Reading a minibinder's interface, mutation by mutation

The target is a metallo-beta-lactamase domain-containing protein from Pseudothermotoga, or possibly one domain of it.

Target sequence: MNIVLVAEASTKLQRAFKIWGLSFLVGVNVLFDAFSSGRILLRNMKRLHIDPSKIEHVVLSHEHWDHVGGLGELLKTNPNIKVYICEGFSQRFEDALKDRFSVEVIRVRDPLRIAPSIHSSGQIEGRYNDRTIFEQCLVVDRGEFVDVLVGCCHPGVIKMVQTVLERFGKPIGLLAGGLHLLDKETSEISRIVDEIERLNVKRIMPCHCTGREAVEIFGKRFQDRLIPARVGIEL

The site is mostly helices and loops. It includes a hydrophobic patch at target L13, A16 and F17, a basic stretch at R39, R43, K46 and R47, and the region around W65, R92 and F93. The binder has 78 residues, forming three helices and a tail.

Starting binder: MSEDEEELVEMFFKALKILFDDDDDDDDEDEAFDEFEERLEELDDYADDEEFMEFLEKIVNEFFDENGFFSDYFDEDY

Predicted starting complex, target first:
Amino acid sequence: MNIVLVAEASTKLQRAFKIWGLSFLVGVNVLFDAFSSGRILLRNMKRLHIDPSKIEHVVLSHEHWDHVGGLGELLKTNPNIKVYICEGFSQRFEDALKDRFSVEVIRVRDPLRIAPSIHSSGQIEGRYNDRTIFEQCLVVDRGEFVDVLVGCCHPGVIKMVQTVLERFGKPIGLLAGGLHLLDKETSEISRIVDEIERLNVKRIMPCHCTGREAVEIFGKRFQDRLIPARVGIEL
Amino acid sequence: MSEDEEELVEMFFKALKILFDDDDDDDDEDEAFDEFEERLEELDDYADDEEFMEFLEKIVNEFFDENGFFSDYFDEDY
């Protein structure tokens, strides 16, 4: 089952221009996160020969503008999408969405099968600016192992990885997405890289909010096991 | 602000106007965004210019606040 990085932004200039976030397509029908801009998301799909009318499920990692921002434009193009949010998403988010669209919204607490071999991890509790935030990741079952897509890892990347290992009982082949390390001290980044390696994550594609320094440290440790992120890369 | 920084801002607002216009031609959108993205990559080192970044943040926030596009129900986050 193919995983495509449809949209991604990782630089300080991109963020300052409000071009931020990520989006993955799994198979032909499951989109994980919707980036900051629906126009850019749809433009990238066109260039990648992705038909947005075939998307049946959109799984949102967490309630931040750079992961949900493209949903509106996508729903204008494809009104038949089911949207999966953590149980802990605000009612304001769901109300605003349903005010504009006749859309089915599914609140996810526990692990949930989205499509064959594709699961939500279930929600995972984290902190952001003294608030509780809930995040889910997408788990692609490869039989003997799972591949894991993350939005930002606000609960902490180690907590995200450990939770998937506990809930799915399989080793992790690929960890891909934003690891929220861009403003961390070098020593903390190194400790987290050590722990991810100790947890036997085989390959990693850090991007988005991971941060350039953290990507370089992963690269030195993982070498050929680090996949450089590029829009359109197939995993 | 350097000429390159001014160019980035101008390219952004050109691309942004097209991005949020419901009736624009797809070909114009593709060209504007391609040029902007290319210059972003070429000029990434300008993120170290604190005066530019402060200016940019102010102008981008004022634009979105004035037009109401990001005055929605979503918090700005990473």

Every structure and binding outcome here is a computed estimate, and none has been measured. Each round mutates the reference, meaning the best design so far, and is compared with it.

Q: Judge the L40K, D72S, Y78F variant: does predicted binding drop?

A: Yes, it drops steeply, and no reliable pose emerges. In the reference, binder L40 in helix 2 rests on target L13 and F17, while D72 in the tail only grazes target R92. Binder Y78 lies against target R15, W20 and H180. A charged lysine on a hydrophobic patch is a plausible culprit, but the mutations are not tested apart.

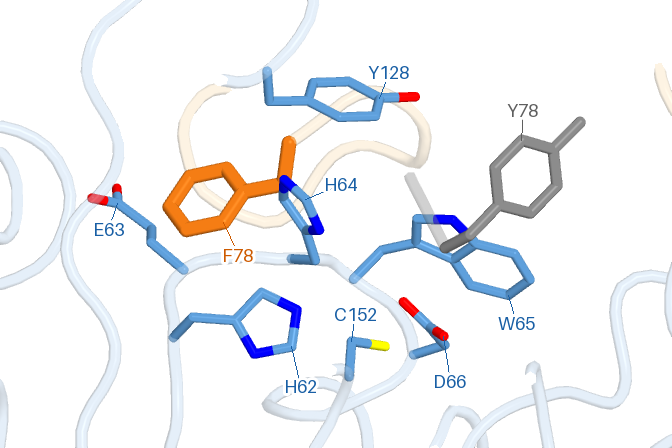
Y78F on the earlier pose near target H64, W65 and Y128, with the old side chain gray, the new one orange and target residues blue. Here and below, any dashes link polar atoms that lie close in one sampled model; some don't hold up in repeat predictions, and the text doesn't count them.

Q: Would D34Q, L56W and N61H make a stronger or a weaker candidate?

A: Much weaker, the prediction suggests, with no trustworthy placement. Binder D34 forms salt bridges with target R43 and R47, which neutral glutamine cannot do. In helix 3, L56 sits against target A16 and F17, where tryptophan may be too bulky, and N61 hydrogen-bonds to target K18. Any of these changes could matter.

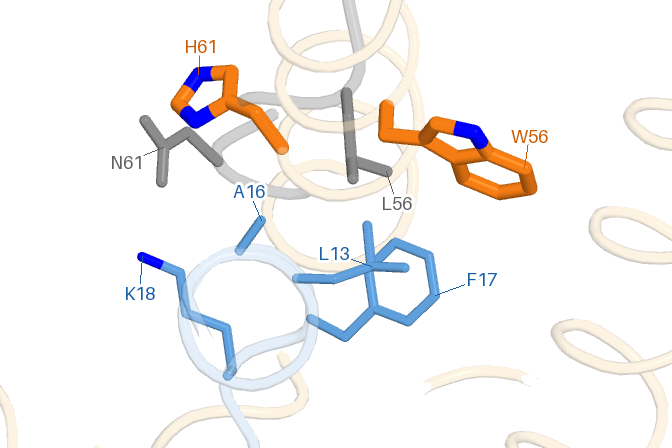
L56W and N61H beside target L13, A16, F17 and K18.

Q: What is the expected outcome of E29Y, D30Y and F36I?

A: Binding is likely to be badly impaired, and the model cannot settle on a complex. Binder E29 and D30 pair with target R39 and R43 respectively, and F36 covers target F17 and I19. Helix 2 thus gives up negative charge and an aromatic ring together, which may be more than it can spare.

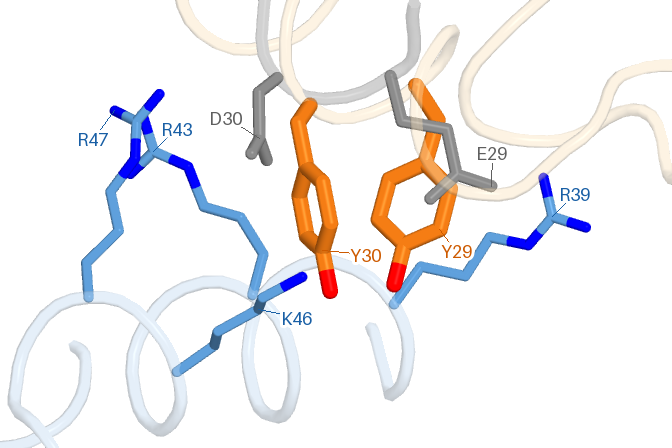
D30Y and E29Y near target R39, R43, K46 and R47.

Q: Is it true that F12L, D34E and Y78F would leave predicted binding unaffected?

A: Yes, essentially unaffected, though the reference stays. In helix 1, leucine 12 still meets target F17. Glutamate 34 merely brushes target R43, losing the aspartate's salt bridges, and F78 has no lasting contact. Elsewhere, binder L16 reaches target F17 and binder D22 pairs with target R39. Either such gains compensate, or the contacts of D34 and Y78 are worth less than they appear.

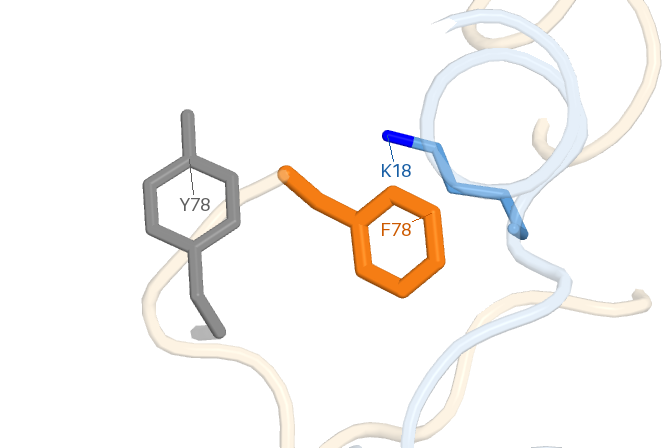
Y78F with target K18.

Q: Would the D30Y, F36Y, D77H variant be expected to outcompete the reference?

A: No, it would plausibly lose by a wide margin, and it has no dependable pose. Binder D30 again gives up the charge that pairs with target R43. F36 gains a polar hydroxyl where it faces target F17 and I19, and histidine replaces the D77 that hydrogen-bonds to target Y128. Both D30Y variants also alter F36, so we cannot separate those positions.

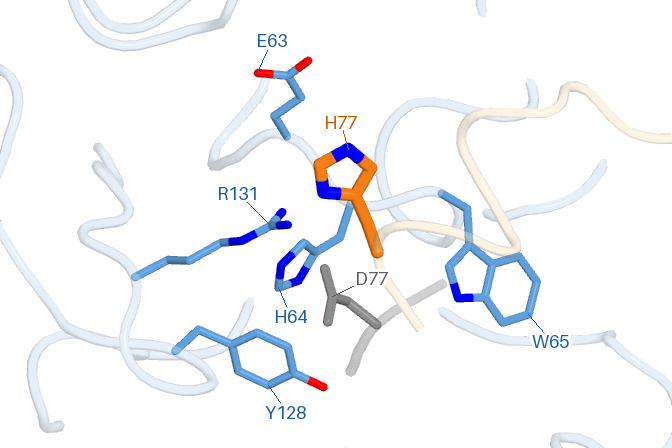
D77H on the earlier pose near target H64, W65, Y128 and R131.

Q: Could you tell me whether M53A, V60L and E76T improve the predicted affinity?

A: No, it falls sharply, and the binder's position becomes uncertain. Binder M53 lies against target K12 and L13, V60 meets target K18, and E76 just skims target K18 and W65. Alanine probably leaves a gap, and leucine may crowd the space that valine fills.

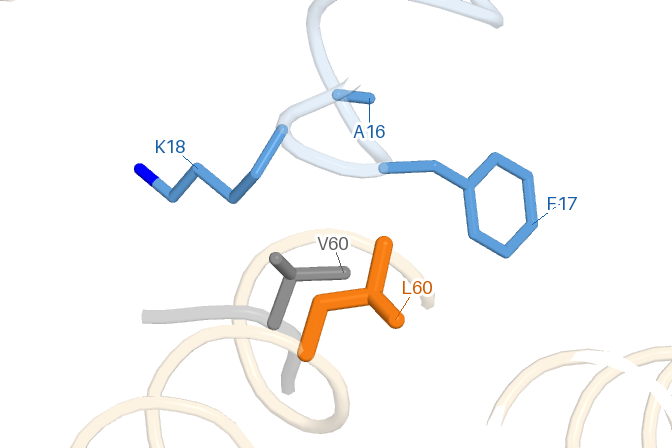
V60L beside target A16, F17 and K18.

Q: Judge the F12L, F36L, Y78E variant: does modelled binding drop?

A: Yes, it drops, and the pose shifts. Both leucines keep contact with target F17, but position 36 no longer reaches target I19. E78 only grazes target W65 and Y128, and helix 3 loses its hold on target K12. Since F12L appears in the neutral round 4, suspicion leans toward the other mutations, with the smaller side chain at 36 a reasonable guess.

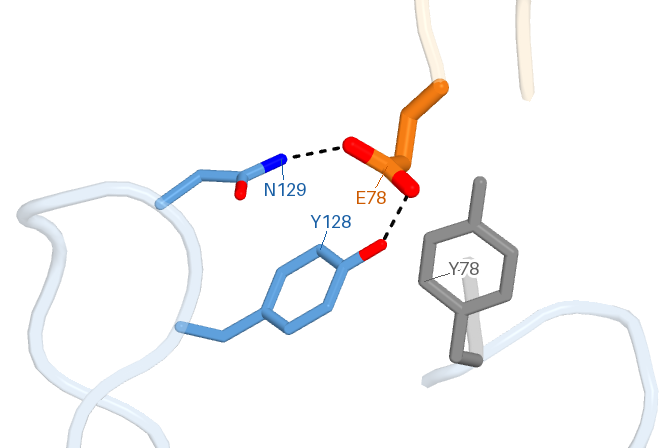
Y78E near target Y128 and N129.

Q: Would L19Y, E37R and F74L make a stronger or a weaker candidate?

A: Far weaker, by prediction, with no credible complex. Binder L19 leans on target R39, and F74 nestles against target W65, V68 and F93. Binder E37 forms a salt bridge with target R43, so arginine there would turn attraction into repulsion. That is the simplest explanation, though it is not isolated.

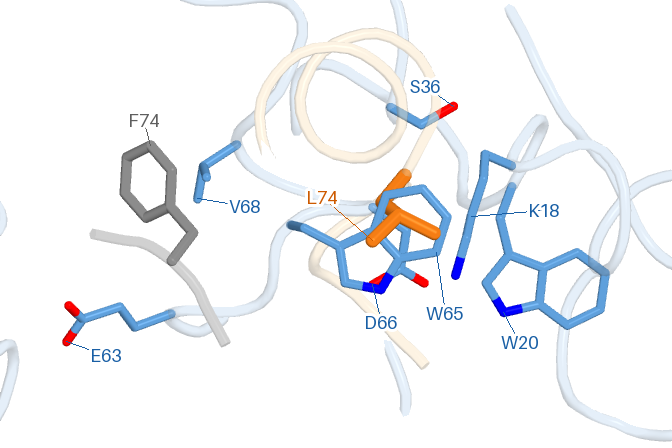
F74L on the earlier pose near target W20, W65 and V68.

Q: What is the expected outcome of E29F, E76P and Y78Q?

A: Binding is likely to be severely impaired, and the binder adopts a different pose. Position 29 trades its salt bridge with target R39 for packing on target F17 and I19. Neither P76 nor Q78 holds a steady contact. Perhaps the new ring draws helix 2 out of place while the tail lets go.

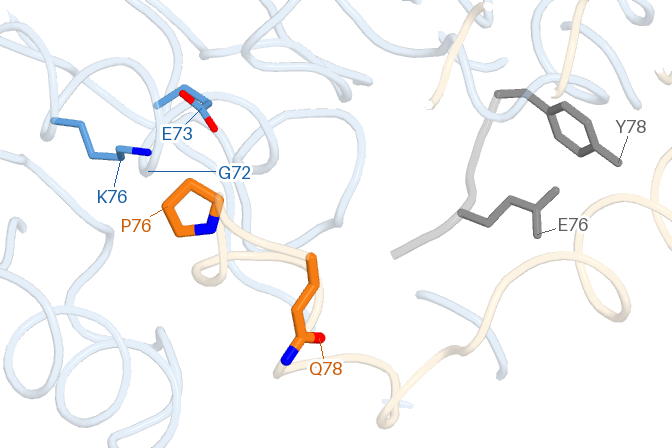
Y78Q and E76P near target G72, E73 and K76.

Q: Is it true that D26E, D44E and Y73F would leave predicted binding unaffected?

A: No, it would rise, and this variant becomes the reference. Binder E26 keeps the salt bridge with target K46. Where D44 hardly reaches the target, the longer E44 lies against T11 and L13 and hydrogen-bonds to the backbone of target K12 and L13. Binder Y73 has a backbone hydrogen bond to target R92, whereas F73 packs against target F93 and L97, a hydrophobic setting that presumably suits a ring without a hydroxyl. Binder D72 also gains a salt bridge with target R100. The credit belongs to the set.

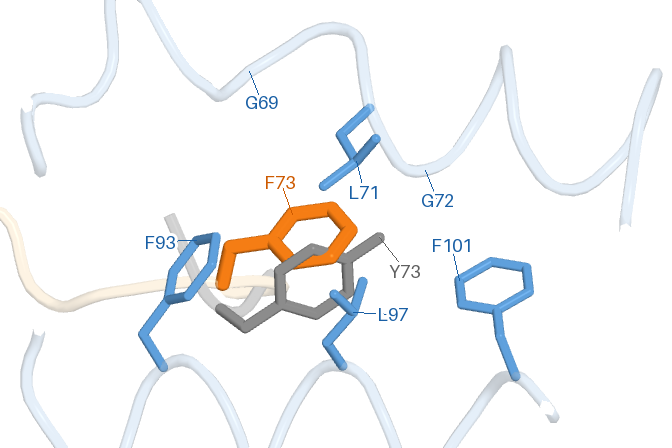
Y73F among target L71, G72, F93, L97 and F101.

Q: Would the F52L, L56F, F73M variant be expected to outcompete this reference?

A: No, it would plausibly lose, and its pose moves. Position 52 loses a faint touch on target L13, and F56 fails to keep leucine's contact with target A16 and F17. M73 leaves target F93 and L97 and only brushes A96. A flexible methionine may fill that spot less well than a flat ring, and this is another setback involving a larger residue at 56.

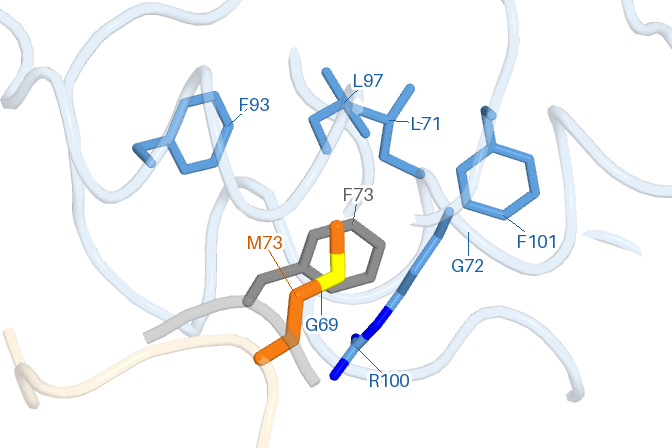
F73M near target L71, F93, L97 and R100.

Q: Could you tell me whether L16M, E29F and E76P improve the predicted affinity?

A: Yes, it improves, and all three carry forward. Position 16 makes no stable contact before or after. In this reference, binder E29 has already lost its hold on the target, and F29 now lies against target R39, as an aromatic ring can do with arginine. P76 gives up a salt bridge with target K18, while binder D27 and D30 gain bridges to target K46. E29F and E76P also appear in round 9, so their effect seems to depend on the surrounding sequence.

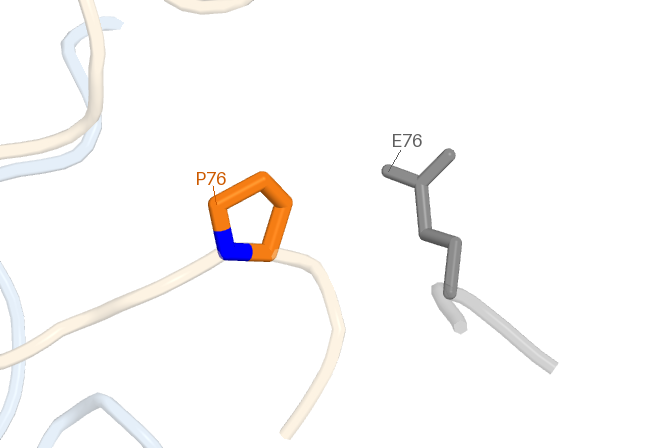
E76P, with no target residue close enough to be drawn.

Q: Judge the E26W, F33I, D72V variant: does predicted binding drop?

A: Yes, it drops, with a shift in pose. Binder E26, by now salt-bridged to target R39, becomes a tryptophan that scarcely meets it. F33 spans target I19, I40 and R43, but isoleucine keeps only R43. The bridges from binder D27 and D30 to target K46 also vanish. V72 does gain packing on target R92, F93 and A96, but apparently not enough to offset the losses on helix 2.

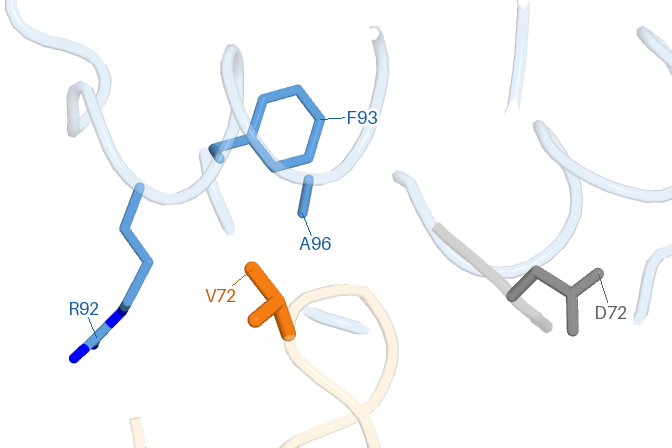
D72V beside target R92, F93 and A96.

Q: Would E44K, F64D and Y78E make a stronger or a weaker candidate?

A: Far weaker, the model suggests. Binder E44 hydrogen-bonds to target T11 and lies against L13, whereas lysine barely reaches L13. Binder F64 rests on target K18, yet aspartate makes no lasting contact despite its complementary charge, so that lysine may be serving mainly as a packing surface. Position 78 also loses its contact, which in this reference is with target R92.

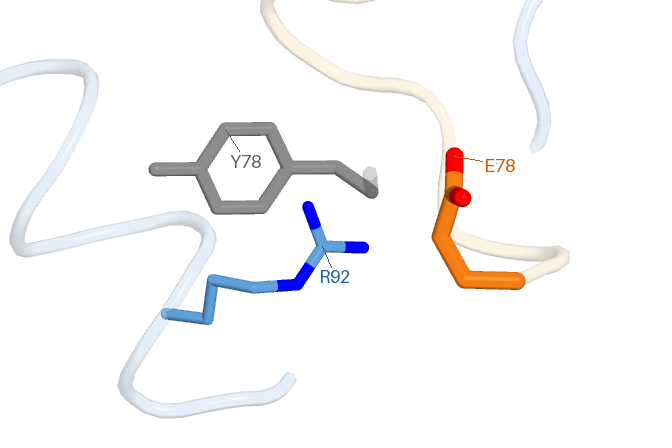
Y78E near target R92.

Q: What is the expected outcome of F55Y, F74P and Y78E?

A: Binding is likely improved, and this variant becomes the reference. Position 55 has no steady target contact either way. Binder F74 rests on target W65, while P74 settles against target R92, F93 and A96, and E78 leaves R92 to graze W65. Binder F73 adds contact with target L71, and binder S71 with target G69. Proline may shape the tail to fit this surface, although no variant isolates it. Y78E, present in both losses and a gain, does not decide the outcome by itself.

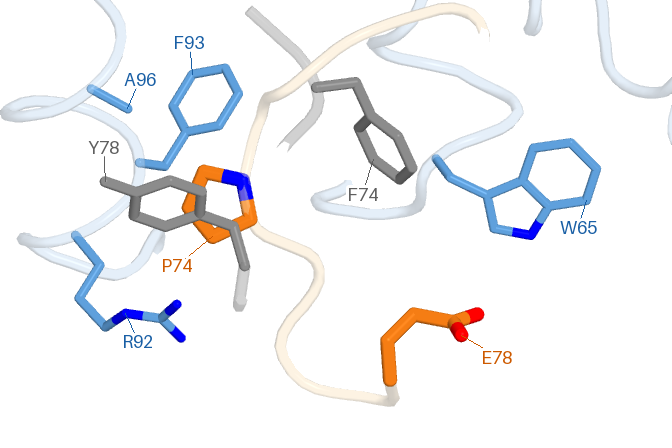
F74P and Y78E near target W65, R92, F93 and A96.

The round 15 design is the best overall and is predicted to bind far better than the start, with a confidently modelled interface. It carries L16M, D26E, E29F, D44E, F55Y, Y73F, F74P, E76P and Y78E.

Final binder: MSEDEEELVEMFFKAMKILFDDDDDEDDFDEAFDEFEERLEELEDYADDEEFMEYLEKIVNEFFDENGFFSDFPDPDE

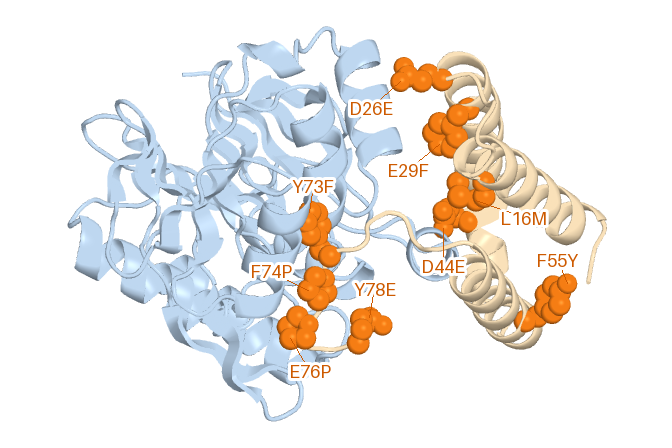
The final complex, with the target pale blue, the binder pale orange and side chains that differ from the start as orange spheres.

So what does this target want? The predictions favor hydrophobic cover over target L13, F17 and I19, supplied by binder F12, F36, L40, M53 and L56, with V60 and F64 against target K18. Facing target R39, R43, K46 and R47, they favor acids at binder 27, 30, 34 and 37, supported by aromatic rings at 29 and 33. Glutamate at 44 reaches target T11.

In the tail, they favor F73 and P74 against the surface around target F93, with D72 paired to target R100, D75 bonded to the backbone of target W65, and D77 paired to target R131. Position 78 need not be aromatic.

The predictions discourage positive charge at binder 37, 40 or 44, smaller side chains at 33, 36 or 53, bulky rings at 56, and aspartate at 64. Since every mutation is tested alongside others, each of these preferences remains an inference.